# Redesigning a minibinder against an mRNA interferase

The starting design is an 81-residue minibinder with three helices, modelled against an mRNA interferase from Dubosiella newyorkensis. Every structure and binding effect described here is computed, and none is measured.

Target sequence: MNMGYNQGDIVWADFGPVRGHEQDGRRPALIISNHLLNQTGMYSVCPISTTTRRYPTYIELDGRTTTQGVIMADQNRTVNLARRNARKIEECPLDILEEVIRTIDELHAIL

Starting design: HRLTRRERRLREARLRSLVFKVIRIGRREARRALARNPEMSIPEAEAVIKRAARAAFAERLDPYSPDDQRILREFLDWFLQ

Backbone model:
């Protein structure tokens, strides 16, 4: 039984110390790690932002999801989601997930 | 409104792919340069990458519209600054 999250899930989670009265401190993030990492309770994620800033590493969600904005492929981090009040929102389309991971791979290519 | 969000994403994916392709060509040239000069520093190898990627980029712009070429130049400049 999978008691956690899977690659391609878009989750709400608490990132950073955000306790403004009008803010819930939560933002969506795309899980890019697969079962090999996820089974440990750690997840590699890319935050999703509604920023209008345009960098070539930002991959836009395209209307097939209720979540809106860009996936920031250059800002992936590994986190323990159990400590972050995570909840699954939906699944990211596979082609978008592949583009995010391809972009991350290019940023890590050896010389 | 001329493009849907999906069409815009696919356009940007295609443009990003070209930018990554020319950077990969640059990395190939830097590996050849390092083989010829094993004492080359990382900054020197990066300079080879940038020069070779820009040359490969210039050879490949003709099929793209003027608007796409502008976006491609912005993406390449962002990576090679």
């Amino acid at each position: 039984m999978n008691m956690g999250y899977n690659q391609g899930d878009i989750v709400w989670a608490d990132f950073g110390p955000v306790r403004g009265h009008e803010q819930d401190g939560r933002r969506p993030a795309l899980i890019i790690s697969n079962h090999l990492l996820n089974q440990t309770g750690m997840y590699s994620v890319c935050p999703i932002s509604t920023t209008t800033r345009r960098y070539p590493t930002y991959i836009e969600l395209d209307g097939r999801t209720t979540t809106q904005g860009v996936i920031m492929a250059d800002q992936n981090r590994t986190v323990n989601l159990a400590r972050r009040n995570a909840r699954k929102i939906e699944e990211c389309p596979l082609d978008i997930l592949e583009e995010v991971i391809r972009t991350i791979d290019e940023l890590h290519a050896i010389l | 409104h001329r493009l849907t969000r999906r069409e815009r994403r696919l356009r940007e994916a295609r443009l990003r792919s070209l930018v990554f392709k020319v950077i990969r060509i640059g990395r190939r040239e830097a590996r050849r340069a390092l083989a010829r000069n094993p004492e080359m520093s990382i900054p020197e190898a990066e300079a080879v990458i940038k020069r070779a990627a820009r040359a490969a980029f210039a050879e490949r712009l003709d099929p793209y519209s003027p608007d796409d070429q502008r976006i491609l130049r912005e993406f390449l400049d962002w990576f090679l600054q």

The binder's first helix lays a row of arginines along an acidic surface. Its R9 forms salt bridges with target D62 and D95, its R16 with target E99, and its R24 and R27 with target E106. Helix 2 rests A45 and I49 on the target's last residue, L111. Helix 3 gathers three aromatic side chains, F75, W78 and F79, around P56 in a target loop.

Each variant is compared with the reference, the best design so far, which at first is the starting design.

1. What is the call on E12F+F75W: keep, cut or indifferent? Prediction: keep, as binding is expected to improve. On helix 1, E12 gives up a salt bridge with target R54, and the new phenylalanine lies against target E60. On helix 3, tryptophan preserves the contact with target P56, extends it to Y55 and hydrogen-bonds to the backbone of R54, which phenylalanine's ring has no NH to do. Binder F79 also reaches target L107. Either replacement could account for the gain, and both carry forward in the new reference.

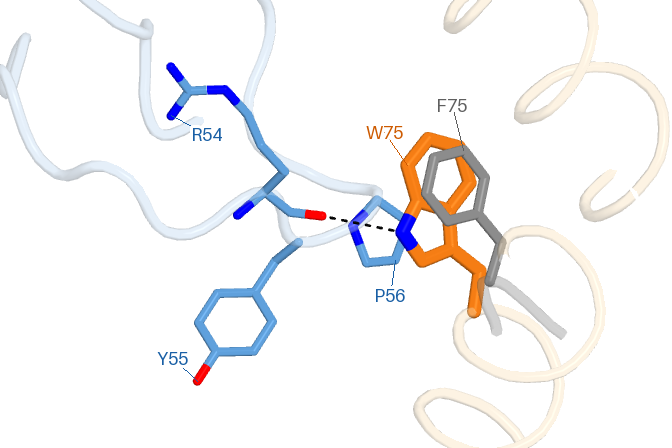
F75W beside target R54, Y55 and P56, with the old side chain in gray, the new one in orange and target residues in blue. In every panel, a dashed line is a polar contact in that particular model; a bond that most other predictions lack is treated as absent in the text.

2. Would dropping R24H+R27K mean missing a better binder? Prediction: no, modelled binding declines sharply. Both helix 1 salt bridges to target E106 disappear, although H24 still hydrogen-bonds to it. K27 touches target L111 but loses the arginine's hydrogen bond to that residue's backbone and its contact with A109. Lysine keeps the charge, so arginine's broad, forked tip may be what suits this site.

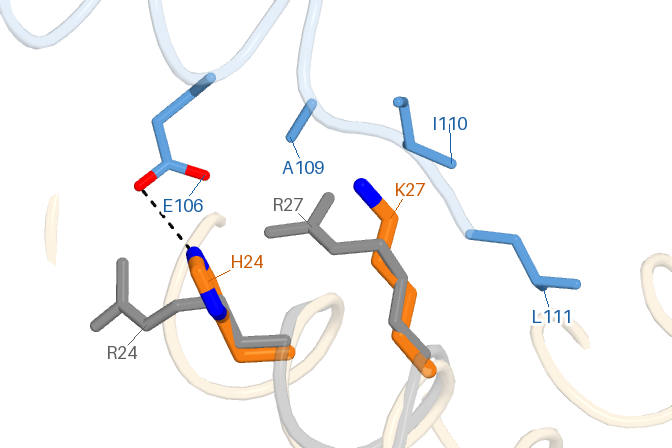
R24H and R27K with target E106, A109, I110 and L111.

3. Does F12L+A13D make a better or a worse binder? Prediction: neither, computed binding stays comparable and the reference stands. Leucine leans on target E60 as phenylalanine does. Next door on helix 1, D13 puts a negative charge near target E99, and binder R9 loses its salt bridge to that glutamate. This patch seems to tolerate some charge mismatch.

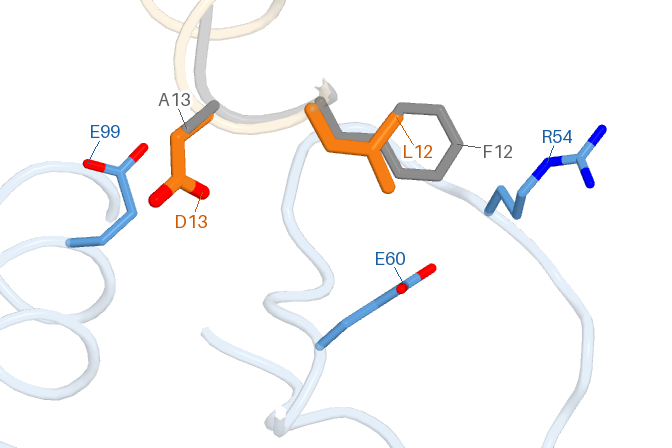
F12L and A13D with target R54, E60 and E99.

4. Before A13M+W75L goes on an order sheet, does it hurt binding? Prediction: yes, binding is expected to suffer badly. On helix 3, leucine retains only the contact with target P56, giving up Y55 and the hydrogen bond to the R54 backbone. M13 settles against target E99, while binder R9 loses its bridge there and binder F79 leaves target L107. Losing the aromatic ring at 75 is a plausible cause, though methionine may contribute.

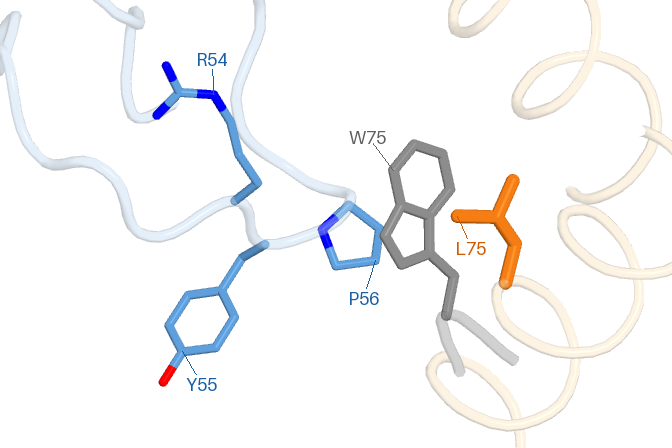
W75L beside target R54, Y55 and P56.

5. What is the expected outcome of F12Y+A13Q+F57L? Prediction: probably unchanged binding, so nothing carries forward. On helix 1, Y12 only grazes target R54 and E60, and Q13 makes fuller contact with target E99 than alanine does. Binder position 57, on helix 2, has no lasting contact with the target as either residue. Positions 12 and 13 again look accommodating.

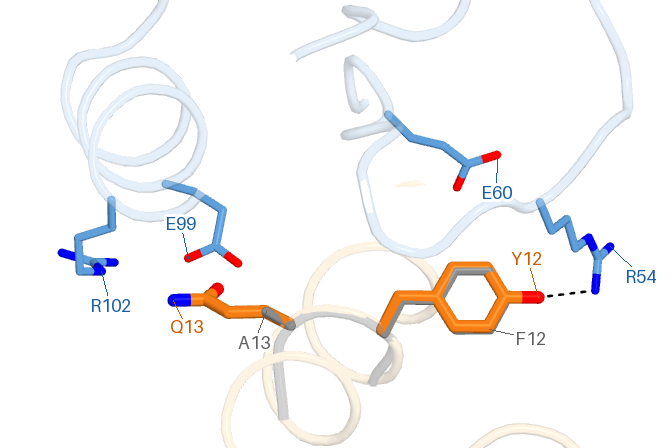
F12Y and A13Q with target R54, E60, E99 and R102.

6. Keep, cut or indifferent for R9H+R27N? Prediction: cut, as modelled binding is much weaker. On helix 1, H9 touches target I96 and E99 but forms none of the arginine's salt bridges to D62, D95 and E99. N27 stays against target L111, without the backbone hydrogen bond or the bridge to E106. Shorter, largely neutral side chains probably complement these acidic patches poorly, but this variant cannot say which loss matters more.

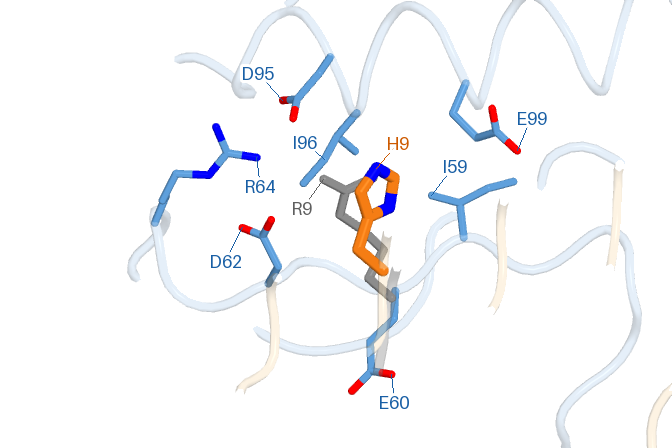
R9H among target E60, D62, D95, I96 and E99.

7. If R5H+R16Y is left off the panel, is a better binder lost? Prediction: no, computed binding falls steeply. The variant has no reliable placement on the target, so its contacts cannot be read. In the reference, binder R5 simply rests on target D62, whereas R16, further along helix 1, bridges to target E99 and hydrogen-bonds to the backbone of P56 and Y58. An uncharged tyrosine is unlikely to reproduce that network.

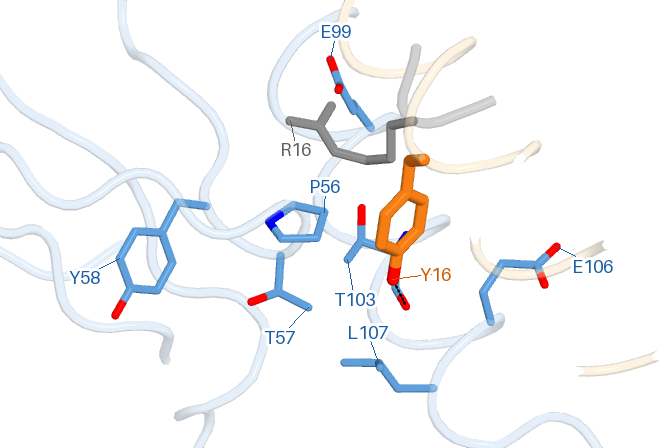
R16Y with target P56, T57, Y58, E99 and T103.

8. Is the binder better or worse with R9G+W78F? Prediction: neither, expected binding is similar and the reference stays. Glycine removes all of position 9's steady contacts, salt bridges included. On helix 3, F78 still covers target Y55 and P56 but no longer reaches T57. Either R9 contributes less than its contacts suggest, or the phenylalanine offsets its loss.

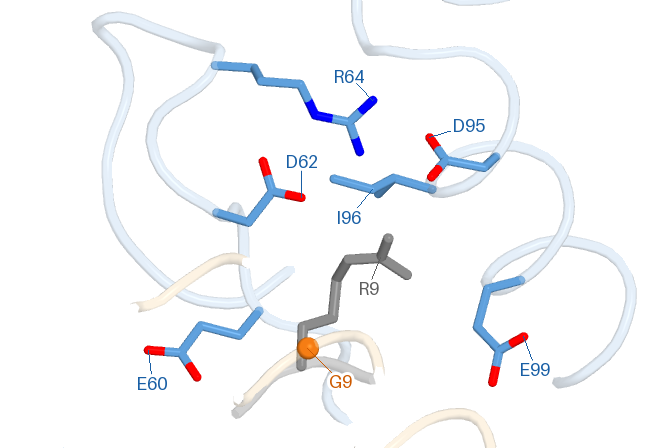
R9G near target E60, D62, D95, I96 and E99.

9. Does R5P+L18A+W75F harm binding? Prediction: no, the modelled effect is essentially neutral, and the reference is unchanged. On helix 1, proline keeps the contact with target D62, and position 18 makes no steady contact before or after. F75 holds on to target P56 but loses Y55 and the R54 backbone hydrogen bond. That bond appears dispensable, and the contrast with leucine in variant 4 suggests that the aromatic ring matters more.

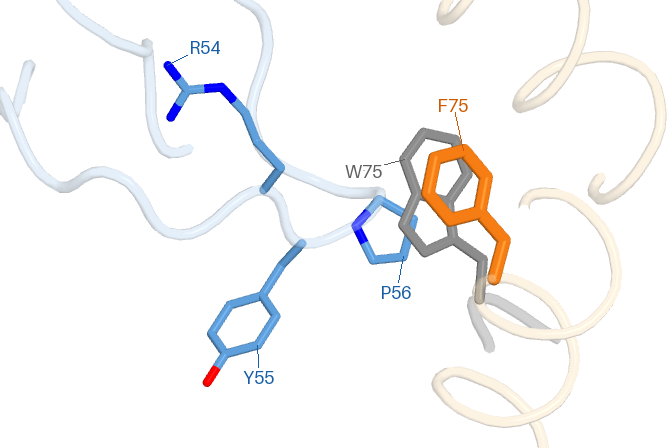
W75F beside target R54, Y55 and P56.

10. What should we expect from R9E+R16Y? Prediction: probably greatly diminished binding. No dependable bound arrangement emerges, so any explanation rests on the old contacts. Glutamate at binder position 9 would face the like charges of target D62, D95 and E99, and tyrosine removes the arginine that links target E99 to the loop backbone. R16Y is shared with variant 7, which makes it the leading suspect.

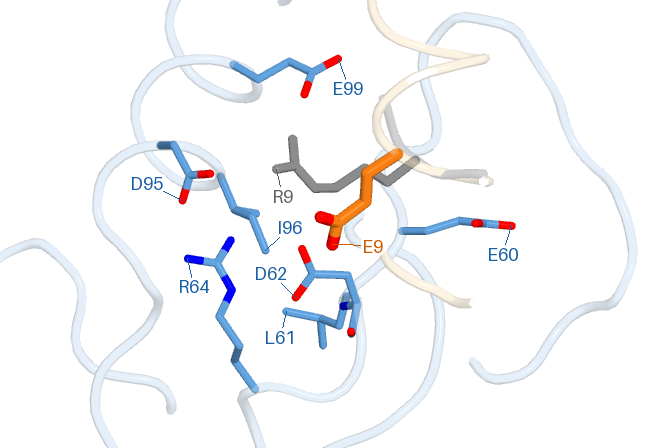
R9E near target D62, D95 and E99, with the variant superimposed on the earlier design's pose.

11. What is the verdict on R24V+W78E: keep, cut or indifferent? Prediction: cut, as computed binding worsens greatly. Valine on helix 1 cannot form the salt bridge to target E106 and only brushes it. On helix 3, glutamate trades tryptophan's packing across target Y55, P56 and T57 for a glancing touch on Y55. A charge pair and an aromatic surface go together, and either loss could be costly.

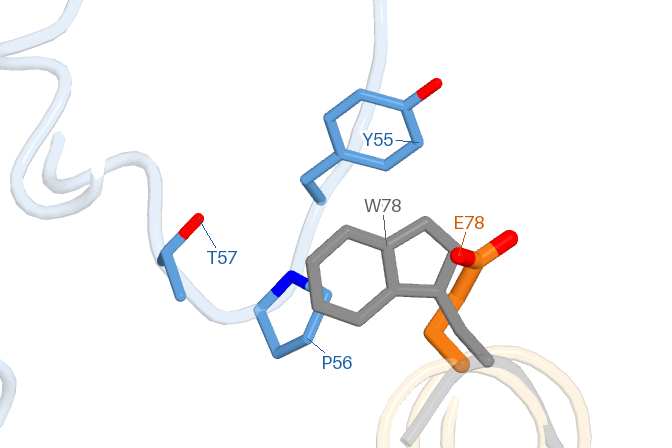
W78E beside target Y55, P56 and T57.

12. Would skipping R9G+W75F+F79M overlook a better binder? Prediction: no, expected binding drops a long way. G9 loses its hold on the target, while F75 lies against target R54, Y55 and P56. Nearby on helix 3, M79 keeps target P56 but loses T57 and L107. R9G and W75F each appear in an earlier neutral variant, which points to flexible methionine as a poor substitute for the ring at 79, although the losses may instead add up.

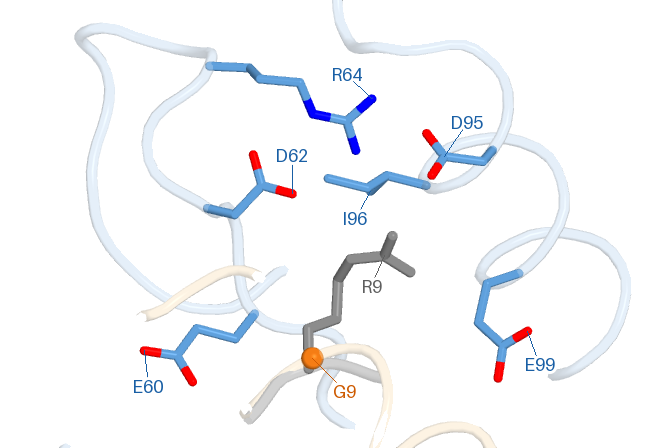
R9G with target D62, R64, D95, I96 and E99.

13. Does R6K+R27W+L34W turn this into a better or a worse binder? Prediction: a much worse one in the model. All three sit on helix 1. K6 only skims target D62 and D95, and W34 loses leucine's faint contact with target L111. W27 rests on that same target residue, but without the backbone hydrogen bond or the salt bridge to E106. A few contacts gained elsewhere apparently do not compensate, and losing R27 again coincides with a large drop.

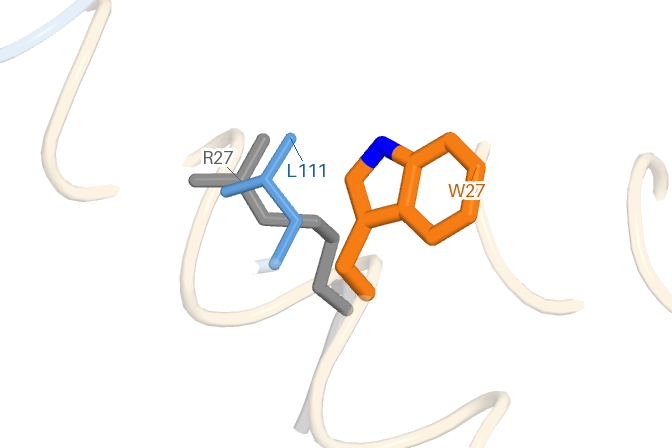
R27W beside target L111, with the old binder superimposed on the new pose.

14. Would ordering R5Y+A13Y+R24K cost any binding? Prediction: yes, modelled binding suffers heavily. Along helix 1, Y5 meets target E60 and D62, Y13 meets target E99, and K24 retains the salt bridge to target E106. Binder R6 and R9 stop packing against target D62, while binder R16 gains a hydrogen bond to target T103. These mixed changes do not clearly explain so large a loss.

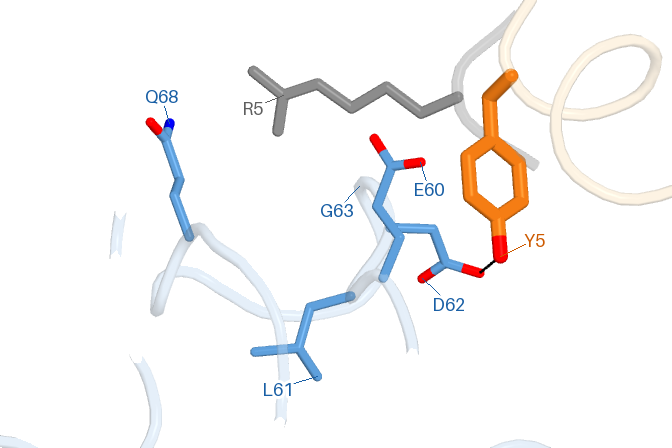
R5Y with target E60, L61, D62, G63 and Q68.

15. What is the likely result of I42L+I49V+W78F? Prediction: probably improved binding, and all three replacements enter the new reference. On helix 2, L42 grazes target L111 as isoleucine does, and the smaller V49 withdraws from it. On helix 3, F78 keeps target Y55 and P56 but releases T57. The contacts do not explain the gain. A subtler fit among the helices is possible, but no single replacement can take the credit.

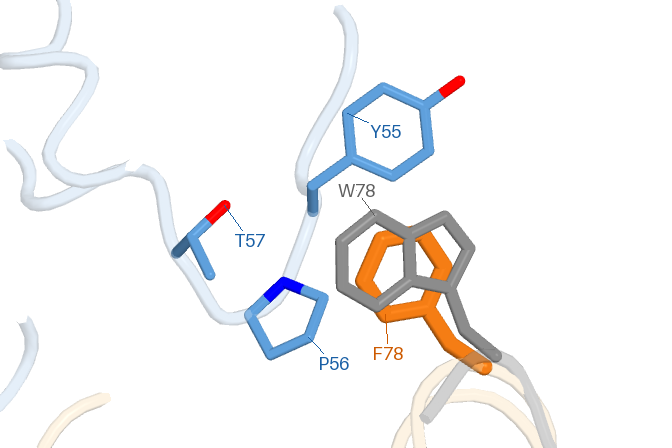
W78F beside target Y55, P56 and T57.

16. Is R9G+F12R one to keep, cut or treat as indifferent? Prediction: indifferent, since computed binding is flat, and the reference stands. G9 gives up the arginine's salt bridges. One helical turn away, R12 forms a new one with target E60 and hydrogen-bonds to the backbone of R54, Y55 and Y58. Binder W75 meanwhile loses its hold on target R54 and Y55. The gains and losses may roughly cancel.

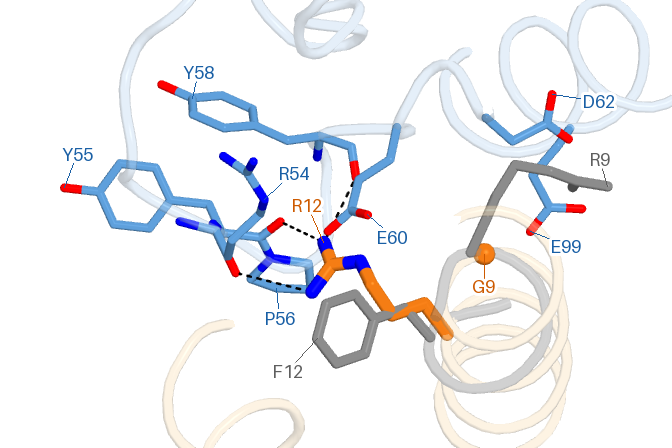
F12R and R9G with target R54, Y55, Y58, E60, D62 and E99.

17. Would setting R5H+R9D aside mean missing a better binder? Prediction: no, binding is expected to decline. Early in helix 1, histidine loses the contact with target D62 and a hydrogen bond to Q68, and scarcely reaches G63. D9 makes no steady contact. Since glycine at 9 is tolerated in two variants, repulsion between aspartate and the acidic target patch may add to the cost, though R5H could share the blame.

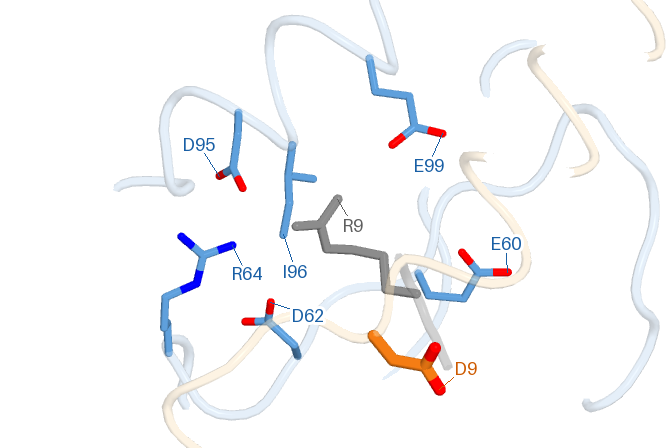
R9D near target E60, D62, D95, I96 and E99.

The best design overall is variant 15, which carries E12F+I42L+I49V+F75W+W78F relative to the start. It is predicted to bind far better than the starting design, and its interface is modelled with confidence.

Final design: HRLTRRERRLRFARLRSLVFKVIRIGRREARRALARNPEMSLPEAEAVVKRAARAAFAERLDPYSPDDQRILREWLDFFLQ

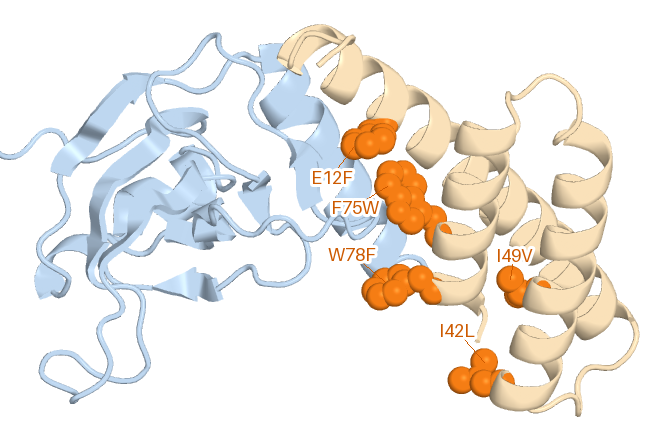
The final complex, with the target in pale blue, the binder in pale orange and side chains that differ from the start as orange spheres.

So what does this target want? The predictions favor arginine at binder positions 16, 24 and 27. R16 ties target E99 to the backbone of P56 and Y58, while R24 and R27 pair with target E106, and R27 also grips the target's tail. Every variant that replaces one of them is predicted to bind far worse, even with lysine, although each also carries other replacements.

The predictions also favor an aromatic cluster around target P56, with tryptophan or phenylalanine at binder positions 75 and 78 and phenylalanine at 79. Leucine at 75, glutamate at 78 and methionine at 79 all occur in variants with large predicted losses and are best avoided.

There is more freedom early in helix 1. Position 12 accepts phenylalanine, leucine, tyrosine or arginine in the combinations tried, and R9 can sometimes give way to glycine despite its salt bridges. The predictions argue against an acidic residue at 9, however, where it would face target D62, D95 and E99.